A binder at this site on a bacterial host attachment protein faces a mixed surface of strand, helix and loop, where charged side chains and backbone polar groups lie beside nonpolar ones. Each polar group it covers gives up water, a cost that the new interface has to repay.

The target sequence is MQKKLGIWIDTKHAILVYLFGDDTQVKIFDSDIVTRERIDGEKKSASRFGKQFLNDEKHKEERHAHQVKEFLQLIVSEISDCDTIVVFGPSGMKIQLEKELKAQHELMNKPIAVETTDKMTENQTVAWVKQYFAGHS

The starting binder, a nanobody, is EVQLVESGGGVVQPGGSLRLSCVASRIDVSEYAVAWYRQTPGNQRDWLATIASNDRINYADSVKGRFTVSRDNAKNTVYLQMNSLRPEDTALYYCRDRQRKYWGQGTLVTVSS

In silico complex, binder last:
Amino acid sequence: MQKKLGIWIDTKHAILVYLFGDDTQVKIFDSDIVTRERIDGEKKSASRFGKQFLNDEKHKEERHAHQVKEFLQLIVSEISDCDTIVVFGPSGMKIQLEKELKAQHELMNKPIAVETTDKMTENQTVAWVKQYFAGHS
Amino acid sequence: EVQLVESGGGVVQPGGSLRLSCVASRIDVSEYAVAWYRQTPGNQRDWLATIASNDRINYADSVKGRFTVSRDNAKNTVYLQMNSLRPEDTALYYCRDRQRKYWGQGTLVTVSS
Repeated sequence: MQKKLGIWIDTKHAILVYLFGDDTQVKIFDSDIVTRERIDGEKKSASRFGKQFLNDEKHKEERHAHQVKEFLQLIVSEISDCDTIVVFGPSGMKIQLEKELKAQHELMNKPIAVETTDKMTENQTVAWVKQYFAGHS
Repeated sequence: EVQLVESGGGVVQPGGSLRLSCVASRIDVSEYAVAWYRQTPGNQRDWLATIASNDRINYADSVKGRFTVSRDNAKNTVYLQMNSLRPEDTALYYCRDRQRKYWGQGTLVTVSS
């Protein structure tokens, strides 16, 4: 019996929908990615933009990159045995996740598809995954 | 009710080592991804490392090679071994079950001469 996985992802959540025969399992992971940037203090001191300002921007970029890495690696590390994967959603996160999945030795030879979709509720996501794989069975 | 409690922080000289503990109660640490973070005043928490439920471990680039995560299921504990400590590692350190959104009080690490 083939194990099928649909992953809806944006910057705030990932919804993993496992299909195995007639059974469905759902896992949801929240990201810690912060997309709003409002920094009080040092940035309001407009007379000094030199080394201090550049260090602040470097630290924000590193933190954001780590938040993205943490989220993607969490998803990848929590994927159980499956035979085919579709990654979908409205955000560029699906492309980044596809890259991470293809880098995994256990997944590099398995079919991985990417589809662009609008935002969905959890129930819509489950239904979409079932329809997707019914059309590709 | 407290599910994960951080301990083991203290004052250490640059180049020194510390081992932090994340002791779980009311949950089995082997069933969840557990992540370590640190925070300095006025900043968001920085992710450091995660040990997944399948024992895979991932590290932030800034600490890879210096920090090691391990899990001891018999003691229901996750450890963060910190080596080659630098002044910029001074922070409040947290552990968290990745399936939940609560934060503990953390454990303070100070690296100074």

Numbering runs sequentially along each chain and follows no antibody scheme. All structures and outcomes here are computed rather than measured. In the starting model, the nanobody's CDR2 loop lies near target S77 and E78, its CDR3 loop near target D30 and D32, and part of its framework against the helix carrying target R63 and E70.

The first mutant combines R56K and R98F. Binder R56 rests on target S77 and hydrogen-bonds to Q104, while binder R98 forms salt bridges with target D32 and E70, bonds to the D30 backbone and touches L74. This variant is predicted to bind far worse than the starting design. No reliable pose emerges. Phenylalanine cannot pair with carboxylates, which may explain the loss, though R56K could contribute.

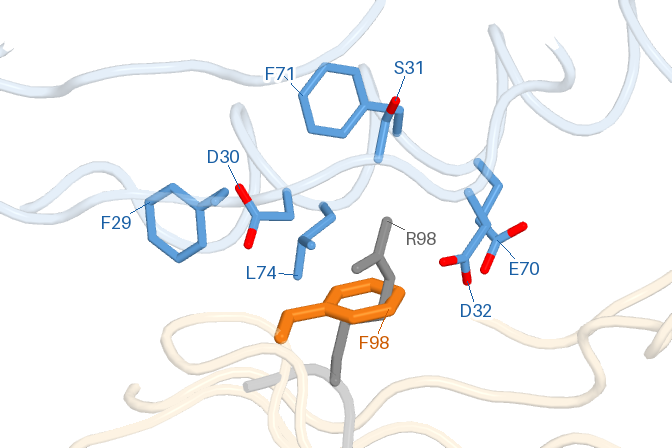
R98F is shown near target D30, D32, E70 and L74, with the old side chain gray, the new one orange and target residues blue. Each close-up shows one of several predicted models, with close polar atoms joined by dashes; only those that persist from model to model count as bonds in the text.

The next mutant carries S53T, N54L, Q99N and K101G. Binder S53 hydrogen-bonds to target E78 and N54 to the target's S77 backbone; binder Q99 grazes target F29, and K101 pairs with target D30. The modelled complex appears more stable than the starting one, and all four mutations are kept. T53 retains the E78 bonds, packs against that residue and adds a bond to target K27. L54 lies on target E78 and S80, N99 meets target F29 and bonds to the I28 backbone, and G101 scarcely reaches D30. Binder R56 trades target Q104 for the S77 backbone. Together, these contacts probably outweigh the lost salt bridge.

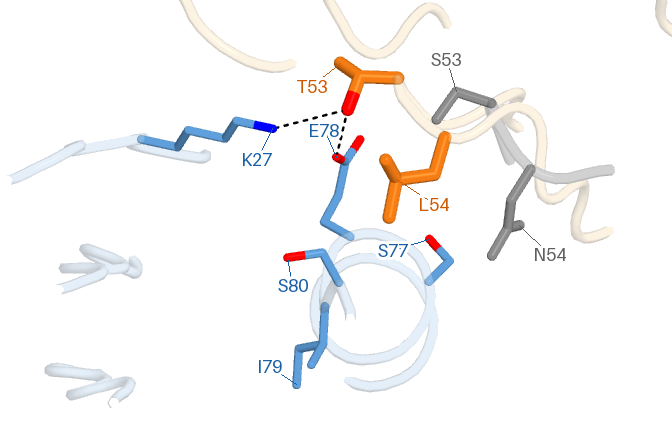
S53T and N54L are shown with target K27, S77, E78 and S80.

R96K and G101P alter the binder's R96 salt bridge to target D32 and its glycine beside target D30. Interaction is predicted to be strongly disfavoured relative to the best design so far. The binder cannot be placed with confidence; lysine's shorter reach or proline's restricted backbone might be responsible.

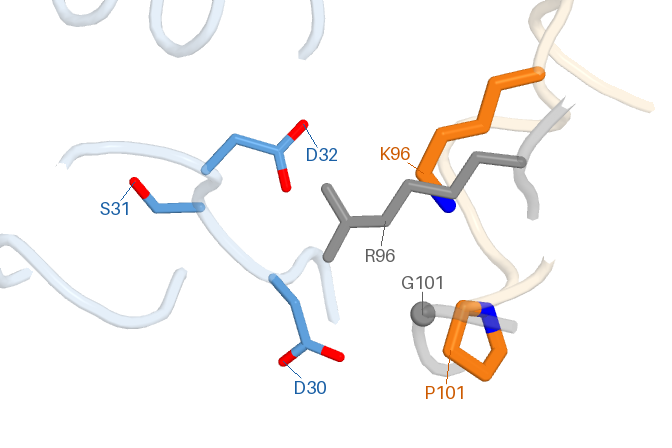
R96K and G101P are shown with target D30, S31 and D32.

In the A52S, R98T mutant, the alanine being replaced sits against target S77 and E78, and the arginine engages target D30, D32, E70 and L74. Predicted binding is worse. S52 gains a hydrogen bond to the S77 backbone, but T98 keeps only a main-chain bond to D30, and binder R96 loses its bridge to D32. The missing charge pairs are the likely cost.

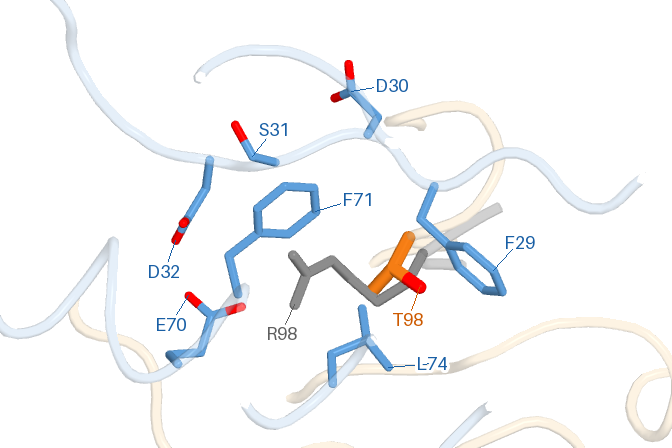
R98T is shown with target D30, D32, E70 and L74.

L54I and N99Q change the leucine on target E78 and S80 and the asparagine at target I28 and F29. The computed complex appears about as stable as the best design so far, which stays in place. I54 touches only E78, and Q99 rests on I28 and F29 without the backbone bond. Added packing, including binder T53 on F29, may offset this and polar contacts lost by binder R56 and R98.

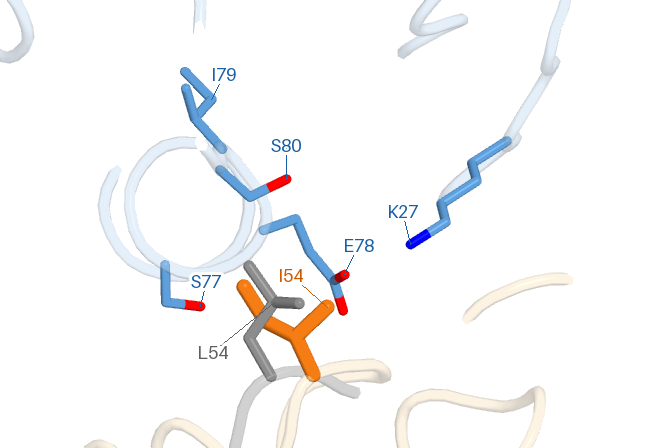
L54I is shown with target S77, E78 and S80.

A52P, L54P, R56G and R96G replace three CDR2 residues lying along target S77 to S80, plus the arginine paired with target D32. Association is expected to be heavily disfavoured. No dependable arrangement is found, plausibly because the prolines distort the loop while the glycines remove both arginines' bonds.

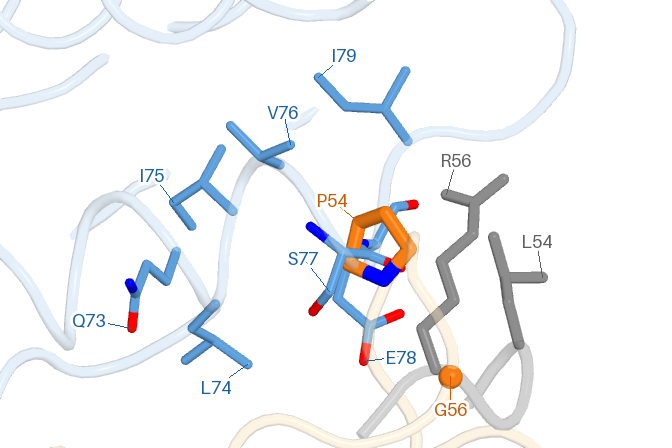
L54P and R56G are laid onto the earlier design's pose, near target S77, E78 and I79.

Another mutant joins R56E, N58D, R98L and N99H. Binder R56 bonds to the target backbone at S77 and I79, N58 skims target Q73, L74 and S77, R98 bridges to target D32 and E70, and N99 meets target I28 and F29. It is predicted to bind far worse. Its contacts are unresolved, but removing two positive charges and adding two negative ones probably suits this acidic patch poorly.

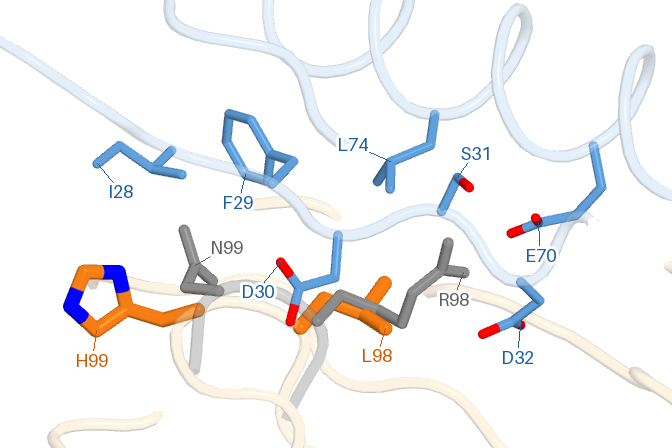
R98L and N99H are laid onto the earlier design's pose, near target I28, F29, D32 and E70.

T50H, A52R, R56T and N58H all fall in CDR2. T50 and N58 lightly touch the target helix around L74, A52 sits on target S77 and E78, and R56 bonds to the adjoining backbone. The modelled complex appears far less stable than the best design so far. Without a trustworthy pose, crowding by larger side chains and loss of the arginine remain conjectures.

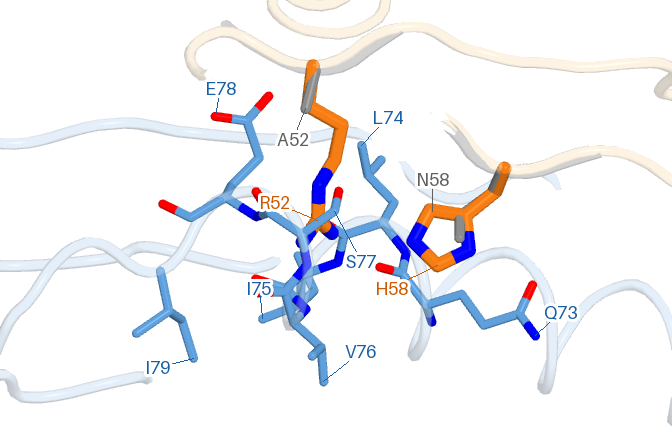
A52R and N58H are laid onto the earlier design's pose, near target Q73, L74, S77 and E78.

T53S and L54I modify the threonine bonded to target K27 and E78 and the leucine on target E78 and S80. Interaction is predicted to be strongly disfavoured. S53 keeps the hydrogen bonds but no longer packs against E78, I54 keeps both neighbours, and binder R56 loses its bond to target S77. Since L54I is tolerated alongside N99Q, suspicion falls on the missing threonine methyl, although such small contact changes hardly explain so large a drop.

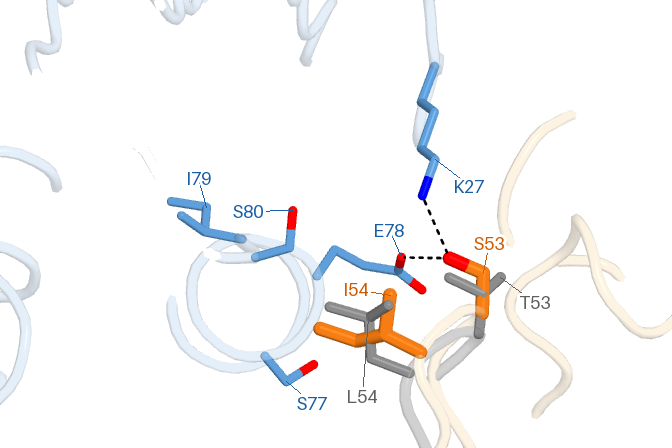
T53S and L54I are shown with target K27, E78 and S80.

Y32L and N58L replace a CDR1 tyrosine with no persistent target contact and the asparagine skimming target Q73, L74 and S77. This variant is predicted to bind better and becomes the best design so far. L58 settles against Q73, while binder L32 still has no steady partner. Nonpolar packing on the helix is a plausible cause, though an indirect effect of Y32L is possible.

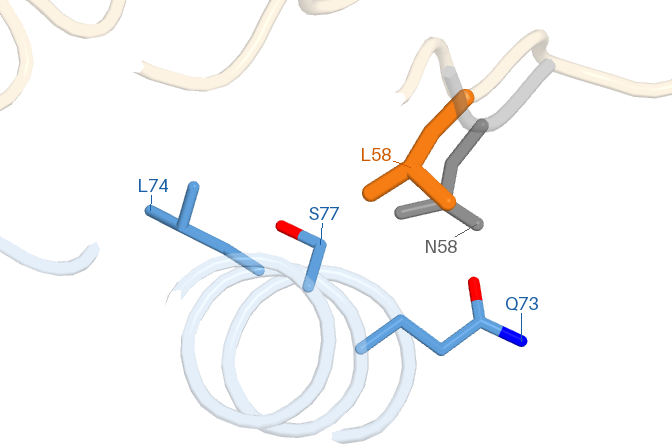
N58L is shown with target Q73, L74 and S77.

A52S and I57A change the alanine on target S77 and E78 and an isoleucine without lasting target contact. The computed complex appears more stable, and both mutations are carried forward. S52 hydrogen-bonds to the S77 backbone and binder L58 now reaches S77 too; A57 makes no steady contact, and binder D46 loses its salt bridge to target R63. The hydroxyl may help, which would suggest that R98T masks its benefit in the earlier pairing, but I57A could share the credit.

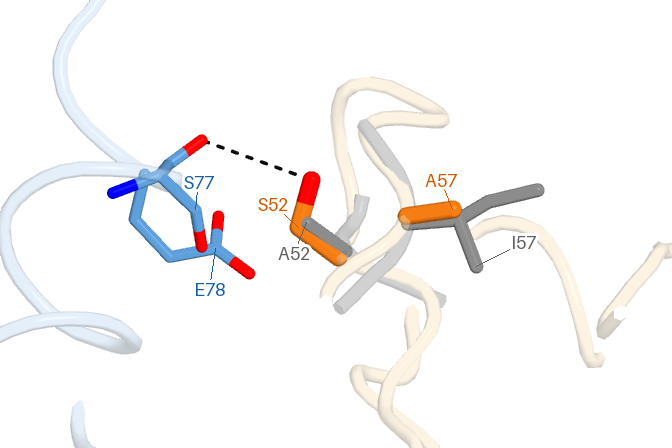
A52S and I57A are shown with target S77 and E78.

R56Q and R98H exchange the arginine bonded to the target's S77 and I79 backbone and the one now engaging target D30, E70 and L74. Interaction is expected to be disfavoured. Q56 holds S77 but not I79, and H98 keeps its partners but offers E70 a hydrogen bond in place of a salt bridge. Binder S52 also loses its S77 bond, and R96 trades its bridge to target D32 for backbone bonds. Shorter, largely neutral side chains seem to be only partial substitutes.

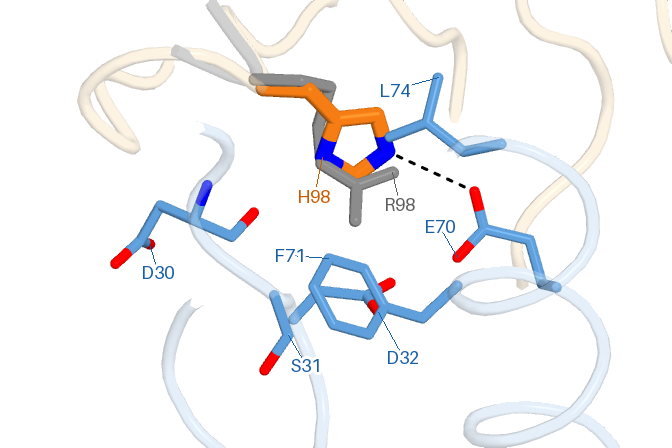
R98H is shown with target D30, D32, E70 and L74.

A33Y, T53F, R56L and R96L affect the binder's packing on target F29 and its polar links to target K27 and E78, S77 and I79, and D32, respectively. Predicted binding is far worse. The binder's position is uncertain, perhaps because bulky or nonpolar replacements leave the target's polar groups without partners.

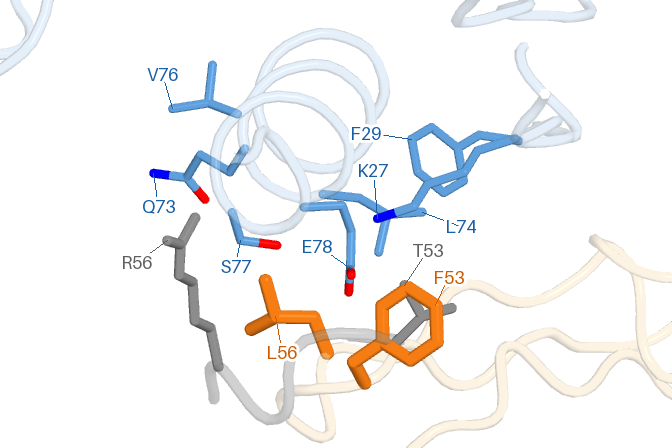
T53F and R56L are shown with target K27, F29, S77 and E78.

R56E, R96N, R98K and R100S each replace a binder arginine. R56 holds the target backbone at S77 and I79, R96 and R98 pair with target D32 and E70, and R100 brushes target D30. The modelled complex appears much less stable than the best design so far. No clear pose results, and the sharp fall in positive charge is a likely contributor.

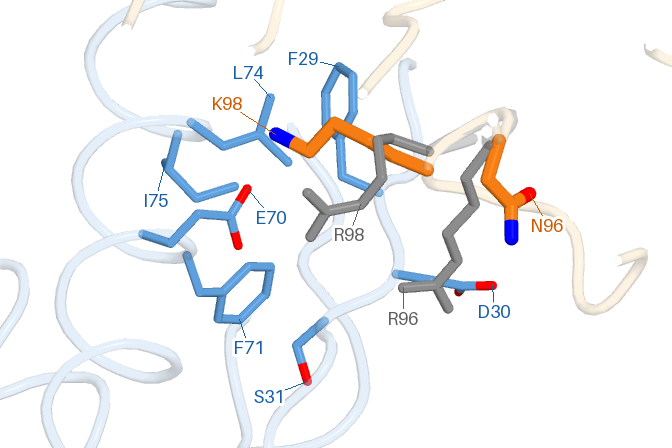
R96N and R98K are laid onto the earlier design's pose, near target D30, S31, E70 and L74.

L58V and G101E alter the leucine on target Q73 and S77 and the glycine whose backbone now bonds to target D30. Association is predicted to be strongly disfavoured. V58 keeps both neighbours, but E101 has no steady contact. Binder A33 and Y37 lose their packing on target F29 and D32, and T53 its bond to target K27. Repulsion between E101 and D30 may shift the binder, though the smaller valine could also matter.

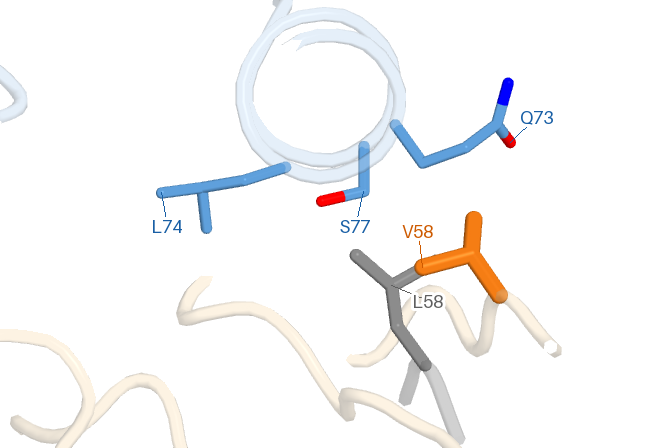
L58V is shown with target Q73, L74 and S77.

S52I and R56V replace two residues that bond to the target's S77 backbone, the arginine also reaching I79. This variant is predicted to bind far worse. It yields no convincing pose; neither new side chain can donate a hydrogen bond, and isoleucine may be too large for the space.

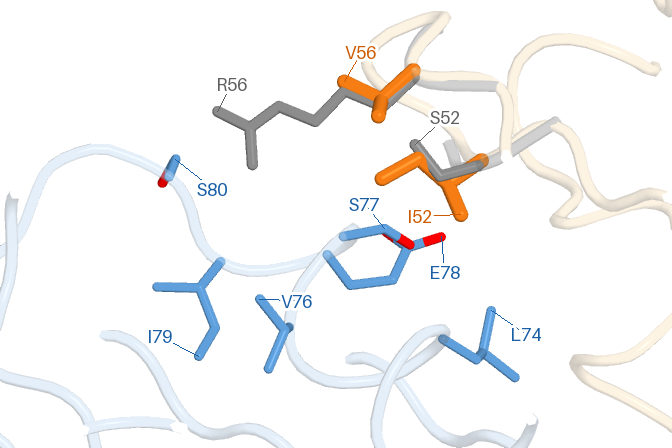
S52I and R56V are laid onto the earlier design's pose, near target S77, E78 and I79.

The best design overall carries Y32L, A52S, S53T, N54L, I57A, N58L, Q99N and K101G. Its interface is confidently modelled, and it is predicted to bind far better than the starting nanobody.

Its sequence is EVQLVESGGGVVQPGGSLRLSCVASRIDVSELAVAWYRQTPGNQRDWLATISTLDRALYADSVKGRFTVSRDNAKNTVYLQMNSLRPEDTALYYCRDRNRGYWGQGTLVTVSS

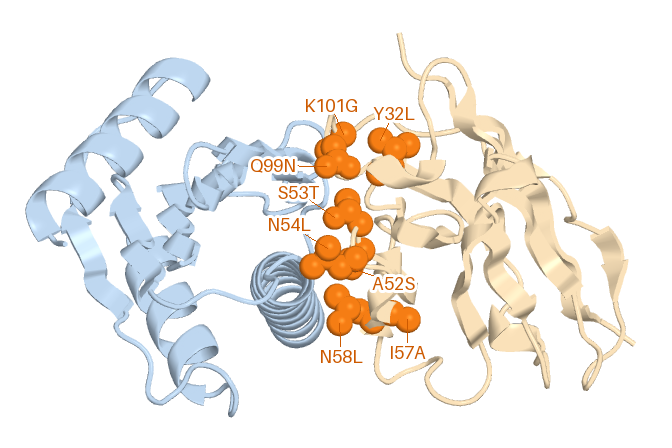
The final complex is shown with the target pale blue, the binder pale orange and side chains that differ from the start as orange spheres.

The predictions favour a binder that answers both this target's acids and its exposed backbone. In CDR3, that means arginines at 96 and 98 for target D32 and E70, an amide at 99 beside target I28 and F29, and glycine at 101 next to target D30. In CDR2, they favour a small residue, preferably serine, at 52 and arginine at 56 for the target backbone around S77 and I79, with threonine at 53 for target K27 and E78. Leucines at 54 and 58 supply the flanking packing.

They disfavour added acids facing the site, prolines in the contact loops, and bulky residues at binder positions 52 and 53. Every mutant that replaces binder R56, R96 or R98 is predicted to bind worse, even with lysine as the substitute. Because the mutations always come in groups, these preferences are firmer as a pattern than for any single position.